Nanobody substitutions against NADH dehydrogenase [ubiquinone] 1 alpha subcomplex subunit 2

The target is NADH dehydrogenase [ubiquinone] 1 alpha subcomplex subunit 2, from Protostomia, and the binder is a nanobody.

Target sequence: MAANAAKALRFGPRLKELRIHLCQKTPASQGVREFIETHYVPVKQSNPNFPILIRECSDIQPRVWARYEFGQESSSSLSNLSKDEVMKVVTQMATA
Starting nanobody, the first working design: EVQLVESGGGLVQAGGSLRLSCVASGIISDITVLAWYRQPPGNERDWVATIFEEDTKYADSVKGRFTVSRDNAKNTLYLQMNSLEPEDTATYYCWDGIDNIWGQGTLVTVSS

In silico complex, binder last:
């Protein structure tokens, strides 16, 4: 049942937007696809009013962007990371 | 219910050191994301450091001077602050990023 899903990360107070780009089929995006399949719903439920933008495109290298207060931005490559490594990167960016 | 209580704040001269503690009333080893934030007087709350499992990341302004760590046996998160500057003056908060629980804060004042 969805009500018994594991608790997921609450985003930190400075983060305003999170964007993830990936390819639907390539091996470089395998970990990002697994991360989305496993964690997107619990994370969105823990952050219901927070924009998380996911875009699938052919032949792109997967990447995550964060927009923070005062227009600050950062990004990080997700290429060839495992699901757990993707979670780690996302967590570090979301709490910054 | 988990509660977080910070301690270790106080008045210190510039160049000095303090170690902050954050004691959890629950089991801290079940909390995979812990962080320190600080709120300077009259300003917004700023990120200081995050520990995710065994990995740490720091704000650029504290990198090399502050170290976050945790001791699961004591249910405690630590922030070692060295080479303190007046700009480090703030109320420091411990945060559980899974349950979204904040401590009440501990004040650090760095005098010149």
């Amino acid at each position: 049942m969805a009500a018994n899903a594991a608790k997921a990360l609450r985003f930190g107070p400075r983060l305003k937007e999170l964007r993830i780009h990936l390819c639907q089929k390539t091996p470089a995006s395998q970990g990002v696809r697994e991360f989305i399949e496993t964690h997107y719903v619990p994370v969105k439920q823990s952050n219901p009013n927070f924009p998380i933008l996911i875009r699938e495109c052919s032949d792109i290298q997967p990447r995550v962007w964060a927009r923070y207060e005062f227009g600050q931005e950062s990004s990080s490559s997700l290429s060839n990371l495992s699901k757990d490594e993707v979670m780690k990167v996302v967590t570090q960016m979301a709490t910054a | 219910e988990v509660q977080l209580v910070e301690s270790g704040g106080g008045l210190v001269q510039a160049g000095g050191s303090l170690r902050l503690s954050c004691v959890a009333s629950g089991i801290i080893s079940d909390i995979t994301v812990l962080a320190w934030y600080r709120q300077p007087p009259g300003n917004e709350r700023d990120w200081v450091a995050t520990i995710f499992e065994e990995d740490t990341k720091y704000a650029d302004s504290v990198k090399g001077r502050f170290t976050v760590s945790r001791d699961n046996a004591k249910n405690t998160l630590y922030l070692q602050m060295n080479s303190l500057e007046p700009e480090d003056t703030a109320t420091y908060y411990c945060w559980d990023g899974i349950d979204n629980i904040w401590g009440q804060g501990t004040l650090v004042t760095v005098s010149s």

Every structure and every effect on binding described here is a reasonable guess computed by a structure prediction model; none has been measured.

The first mutant is G97D/N100D, both in CDR3 (residues are counted sequentially along each chain). In the working design, G97 shares a backbone-to-backbone hydrogen bond with the target's R10, and N100 rests against the same arginine. The mutant is expected to hurt binding badly, and the working design stays. The model finds no reliable pose, so there are no new contacts to read. Acids near an arginine might look attractive, but replacing glycine probably disturbs the loop's backbone.

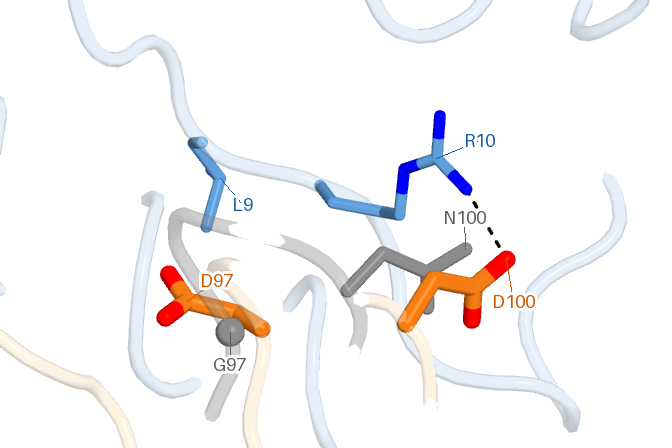
Close-up of G97D/N100D with target residues L9 and R10; old side chains are gray, new ones orange and the target's blue. Dashes in these pictures mark polar contacts in a single prediction; the text follows the consensus of the predictions, so the two can differ.

Next comes D55T/N100V. D55, in CDR2, forms a salt bridge with the target's K88, while N100 touches R10. Predicted binding is much weaker, so neither substitution is kept. Again no dependable pose emerges. Threonine has no charge to offer K88, which is a likely part of the loss, though the pair of changes can't be separated.

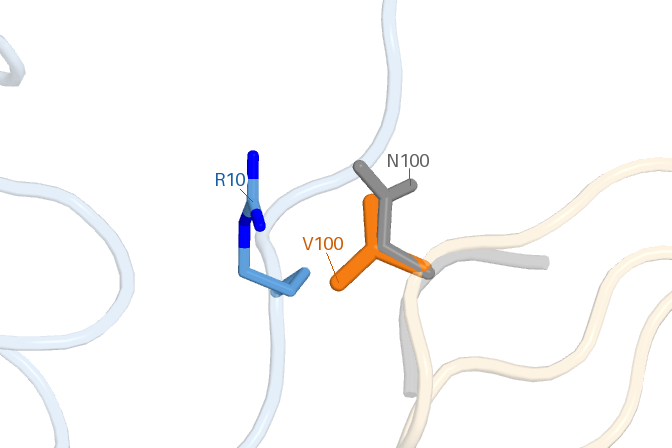
Close-up of N100V near target residue R10, with the variant laid onto the earlier design's pose.

D55G/K57V changes two CDR2 positions. D55 is the partner of the target's K88, and K57 lies against its Q92. This mutant is a poorer predicted binder, by a plain margin, and is dropped. Its placement on the target is uncertain. Glycine, like threonine before it, removes the negative charge facing K88, which probably contributes.

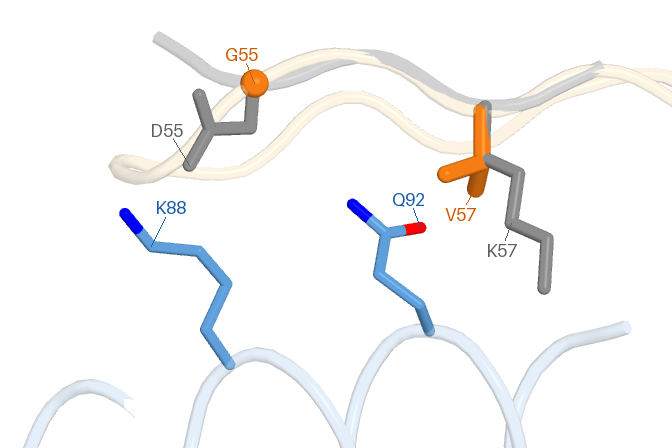
Close-up of D55G/K57V with target residues K88 and Q92, the variant laid onto the earlier design's pose.

K57F/N100S follows. K57 touches the target's Q92 from CDR2, and N100 touches R10 from CDR3. The mutant is predicted to be strongly advantageous, and both substitutions carry forward. F57 and S100 keep the same target neighbors as the residues they replace, and T50 now also rests against T95. A broad aromatic ring may cover this surface better than a flexible charged chain, but the serine changed alongside it, so the credit is shared.

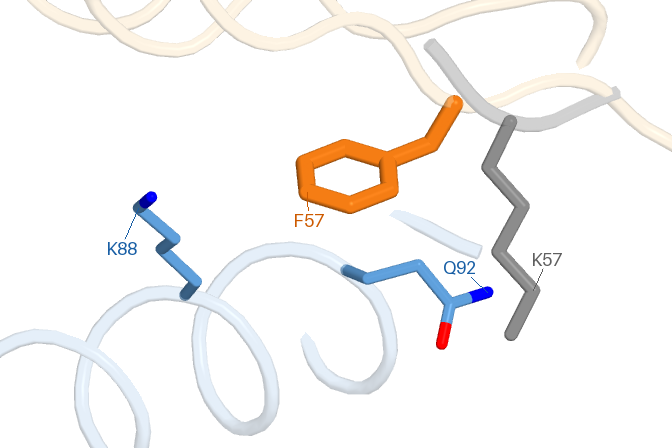
Close-up of K57F with target residues K88 and Q92.

T50S/F52S/I98V is tried on that design. T50 hydrogen-bonds to the target's T95 and touches it; F52 lies against M87, K88 and T91; I98 touches K7. Predicted binding is much weaker, and the working design is unchanged. S50 keeps its hydrogen bond, but S52 only grazes T91. V98 makes a backbone hydrogen bond to R10, while D99 loses its salt bridge with K7 and S100 loses R10. Small, polar serine probably can't replace the hydrophobic surface of F52.

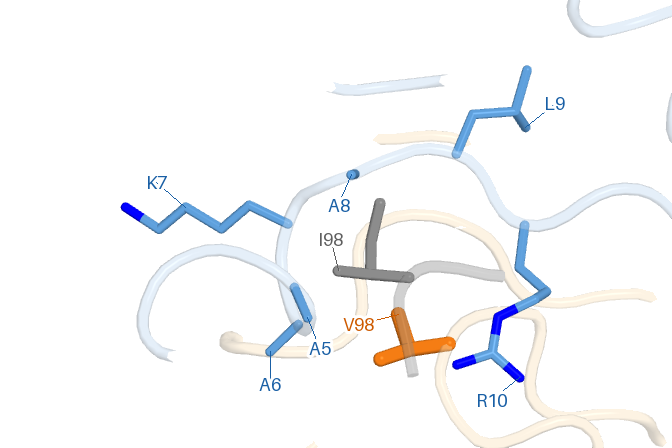
Close-up of I98V with target residues A5, A6, K7, A8, L9 and R10.

F57T/D99I/S100E tests one CDR2 position and two in CDR3. F57 covers the target's Q92, D99 pairs with K7, and S100 touches R10. The mutant is predicted to be severely damaging and goes no further. Without a trustworthy pose, the new contacts are unknown. Threonine gives up the aromatic ring and isoleucine gives up the charge facing K7; either could matter.

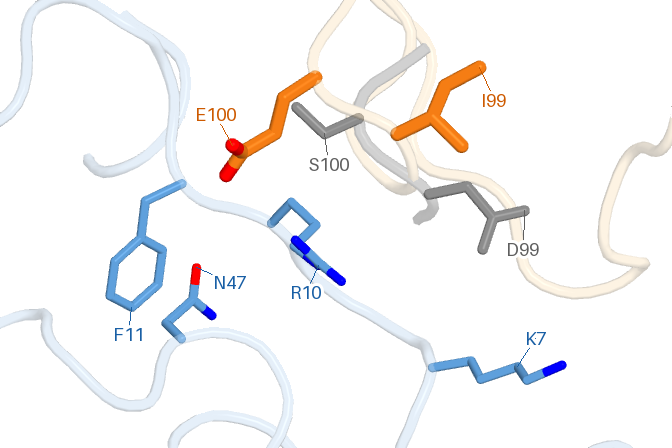
Close-up of D99I/S100E with target residues K7, R10, F11 and N47.

In E53M/I98D, E53 of CDR2 has no lasting contact with the target, while I98 of CDR3 touches K7. This is a far poorer predicted binder, and both changes are discarded. M53 finds no stable contact either, and D98 trades its touch on K7 for a backbone hydrogen bond to R10. The contacts don't explain so large a loss, although a charged side chain may suit position 98 less well than a hydrophobic one.

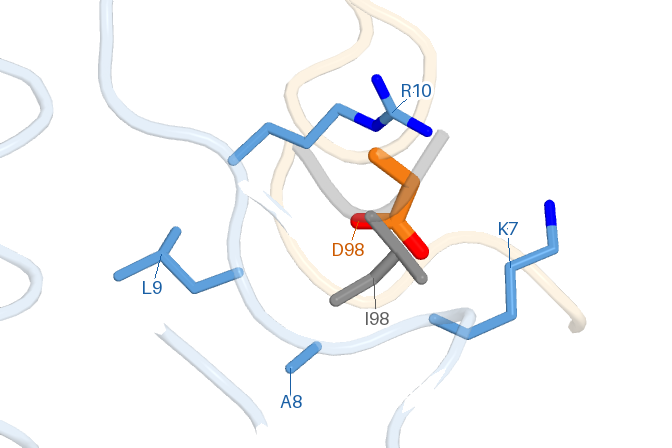
Close-up of I98D with target residues K7, A8, L9 and R10.

I31S/E53M/D99E brings M53 back in different company. I31, in CDR1, and E53 lack steady target contacts, whereas D99 has its salt bridge with the target's K7. Predicted binding is stronger, by a plain margin, and all three substitutions join the working design. The pose shifts: M53 now lies against N4 and A5, S31 lightly meets A8, and E99 has no lasting contact. V33 gains R10 and T95 but loses T91, Y37 gains R14, W47 loses T95, and F52 loses M87. Methionine's hydrophobic chain plausibly helps beside A5, though the three changes aren't separated.

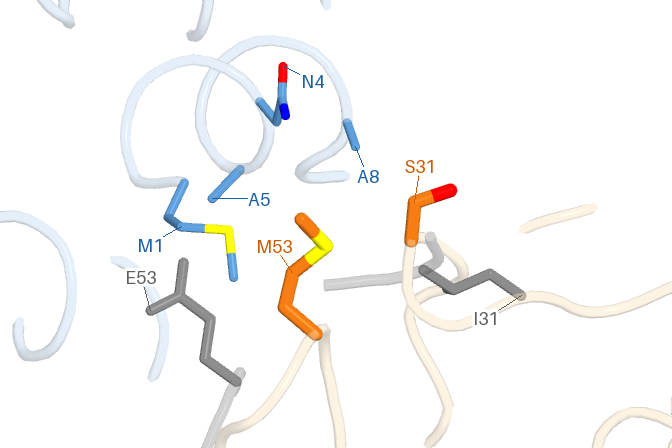
Close-up of I31S/E53M with target residues M1, N4, A5 and A8.

T50V/F52M returns to CDR2. In the shifted pose, T50 still hydrogen-bonds to the target's T95, and F52 touches A5, A8, L9 and T91. The mutant is expected to hurt greatly, so T50 and F52 remain. The model offers no firm pose. Valine is close to threonine in size but lacks its hydroxyl, so losing the bond to T95 is a likely cost.

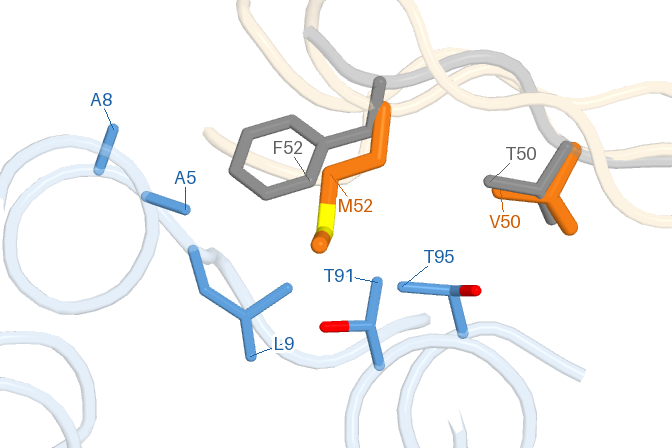
Close-up of T50V/F52M with target residues A5, A8, L9, T91 and T95, the variant laid onto the earlier design's pose.

V33Q/F57N/W95V spans all three CDRs. V33 touches the target's L9, R10 and T95; F57 covers K88, T91 and Q92; W95 lies on G12 and P13. Predicted binding is much weaker, and the working design stands. Q33 hydrogen-bonds to the backbone of R10, and N57 bonds to T95 and to the backbone of Q92, yet V95 has no lasting contact and framework residue Y37 loses P13, R14 and its bond to T95. New hydrogen bonds apparently don't repay the lost aromatic surface.

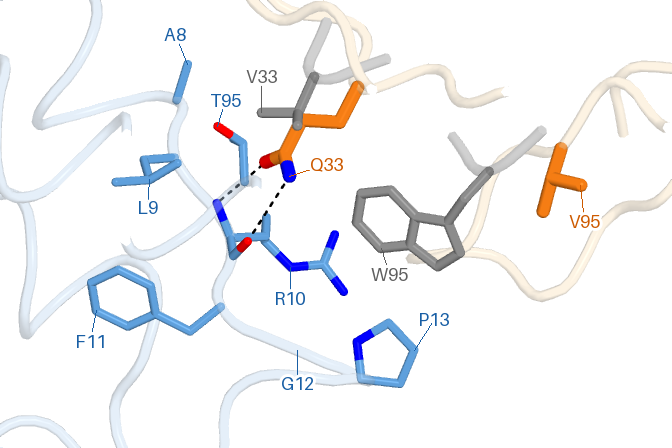
Close-up of V33Q/W95V with target residues A8, L9, R10, F11, G12, P13 and T95.

F52Y/D55Q/F57M stays within CDR2. F52 touches the target's A5, A8, L9 and T91, D55 holds its salt bridge with K88, and F57 covers K88, T91 and Q92. The mutant is a much poorer predicted binder and is set aside. Y52 keeps L9 and T91, adding a hydrogen bond to L9's backbone, but loses A5 and A8. Q55 still touches K88 without the salt bridge, and M57 keeps only T91 and Q92. W95 gains F11, while Y37 loses A96 and M53 loses A5. The missing charge at position 55 is one probable cause among several.

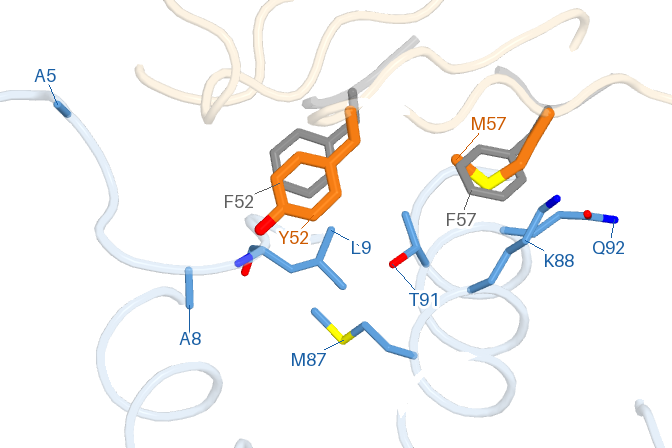
Close-up of F52Y/F57M with target residues A5, A8, L9, M87, K88, T91 and Q92.

M53Y/F57Y introduces two tyrosines. M53 lies on the target's N4 and A5, and F57 on K88, T91 and Q92. The pair is predicted to be very damaging, so M53 and F57 stay. No pose is reliable enough to show why. Y57 keeps an aromatic ring but adds a polar hydroxyl, and Y53 is bulkier than methionine; either may fit poorly.

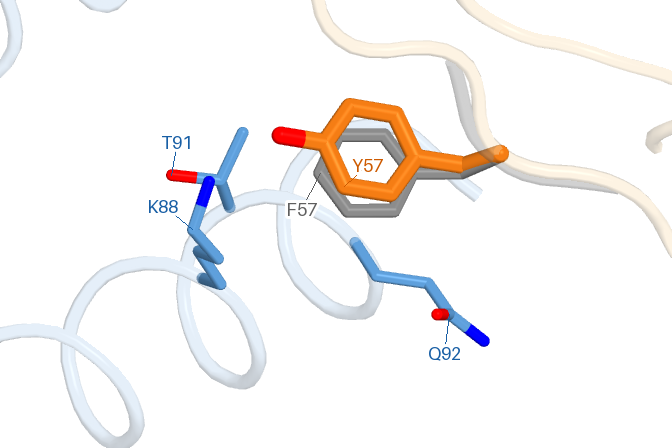
Close-up of F57Y with target residues K88, T91 and Q92, the variant laid onto the earlier design's pose.

F52L/I98V pairs two hydrophobic swaps. F52 touches the target's A5, A8, L9 and T91, while I98 has no steady contact in the current pose. The mutant is a better predicted binder, by a plain margin, and both changes are carried forward. L52 keeps A5, A8 and L9 but gives up T91, and V98 just reaches R10. V33 loses L9 and T95, and Y37 loses A96. The contact list doesn't explain the gain; perhaps leucine, smaller but still hydrophobic, sits more comfortably here.

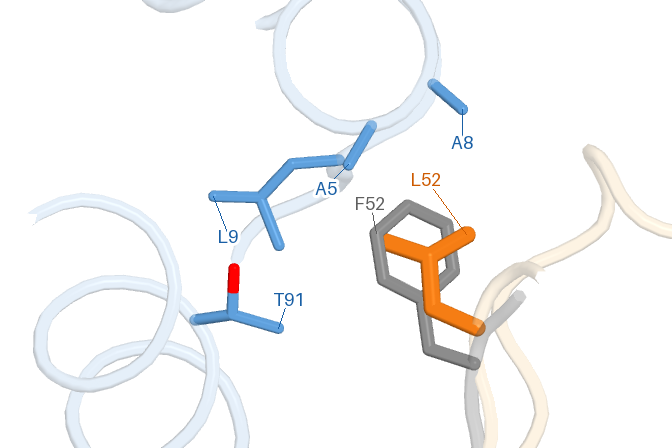
Close-up of F52L with target residues A5, A8, L9 and T91.

S31T/T50I/L52S builds on that design. S31 lightly meets the target's A8, T50 hydrogen-bonds to T95, and L52 covers A5, A8 and L9. Predicted binding is far weaker, and none of the three is kept. The pose is unresolved. Isoleucine can't make threonine's side-chain hydrogen bond, and serine offers little hydrophobic surface, so both CDR2 changes are plausible causes.

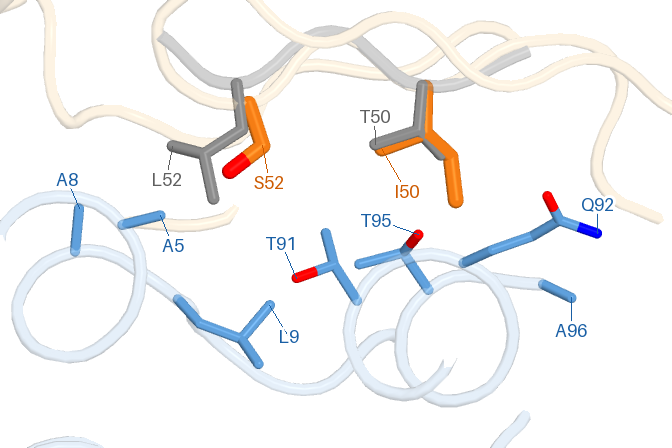
Close-up of T50I/L52S with target residues A5, A8, L9, T91, Q92, T95 and A96, the variant laid onto the earlier design's pose.

In E54D/F57E, E54 makes slight contact with the target's M1, and F57 covers K88, T91 and Q92. The mutant is expected to hurt severely, and the working design is retained. No clear pose comes back. An acid near K88 might seem welcome, but glutamate lacks the ring's hydrophobic surface, and that loss probably outweighs any attraction.

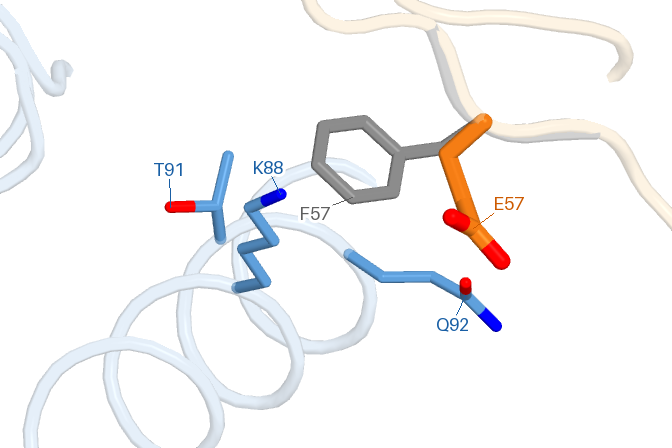
Close-up of F57E with target residues K88, T91 and Q92, the variant laid onto the earlier design's pose.

S31V/E54Q/W95I touches each CDR. S31 brushes the target's A8, E54 brushes M1, and W95 lies against F11, G12 and P13. This is a far poorer predicted binder, and all three substitutions are dropped. The model can't place it with confidence. Isoleucine is hydrophobic but much smaller than tryptophan and not aromatic, which likely leaves the F11 to P13 stretch less well covered.

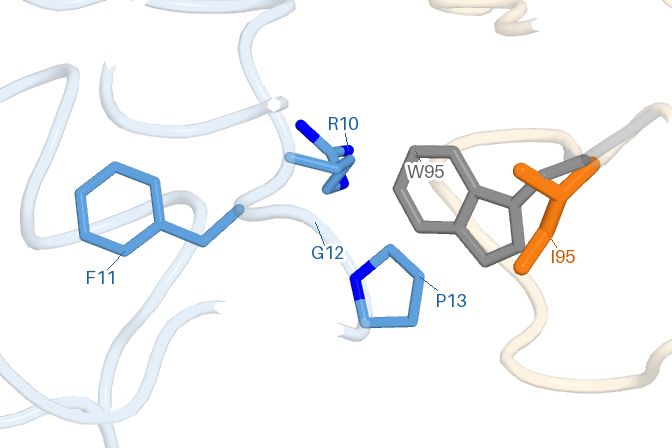
Close-up of W95I with target residues R10, F11, G12 and P13, the variant laid onto the earlier design's pose.

The best design overall is therefore the one reached with F52L/I98V. It differs from the start by I31S, F52L, E53M, K57F, I98V, D99E and N100S, and its predicted binding is much stronger than the starting nanobody's.

Final nanobody: EVQLVESGGGLVQAGGSLRLSCVASGIISDSTVLAWYRQPPGNERDWVATILMEDTFYADSVKGRFTVSRDNAKNTLYLQMNSLEPEDTATYYCWDGVESIWGQGTLVTVSS

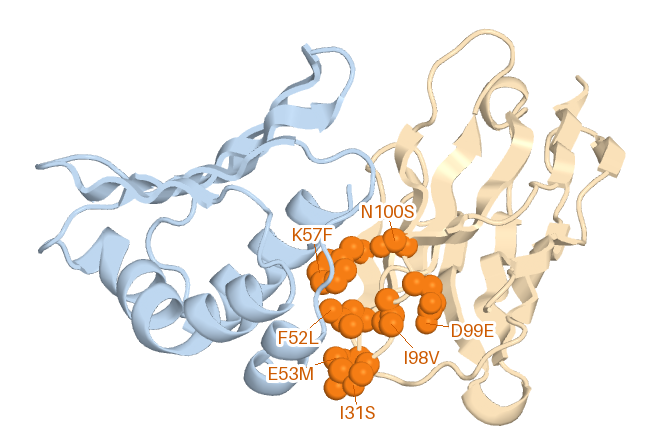
The whole final complex, with the target pale blue, the binder pale orange and the side chains that differ from the start shown as orange spheres.

What do the predictions favor against this target? Since every mutant combines substitutions, these lessons are tendencies rather than isolated effects. In CDR2, position 57 favors phenylalanine over K88, T91 and Q92; every mutant that replaces it, whether with a small, polar, charged or other large residue, fares much worse. Position 52 favors a hydrophobic side chain beside A5, A8 and L9. Leucine appears in the best design, and serine fails in both mutants that carry it, but methionine also sits in a losing pair, so hydrophobicity alone may not be enough. Position 53 can use methionine near N4 and A5, although its benefit shows only in the shifted pose.

Position 50 favors threonine, which both touches and hydrogen-bonds to T95; serine, valine and isoleucine all appear in losing mutants. Position 55 favors aspartate for its salt bridge with K88, and no neutral replacement does well. In CDR3, tryptophan at 95 suits F11, G12 and P13, and smaller hydrophobic residues look like poor substitutes. Position 97 is best left as glycine on the evidence of one double mutant. Position 98 accepts valine in the best design, while aspartate there accompanies a large loss. The salt bridge from position 99 to K7 seems dispensable, since the final design does without it. Framework residues Y37, W47 and W102 also contact the target but are never varied, so keeping them is the cautious choice. Above all, the predictions advise against trading the hydrophobic surface at 52, 57 and 95 for polar groups, or the charge at 55 for a neutral side chain.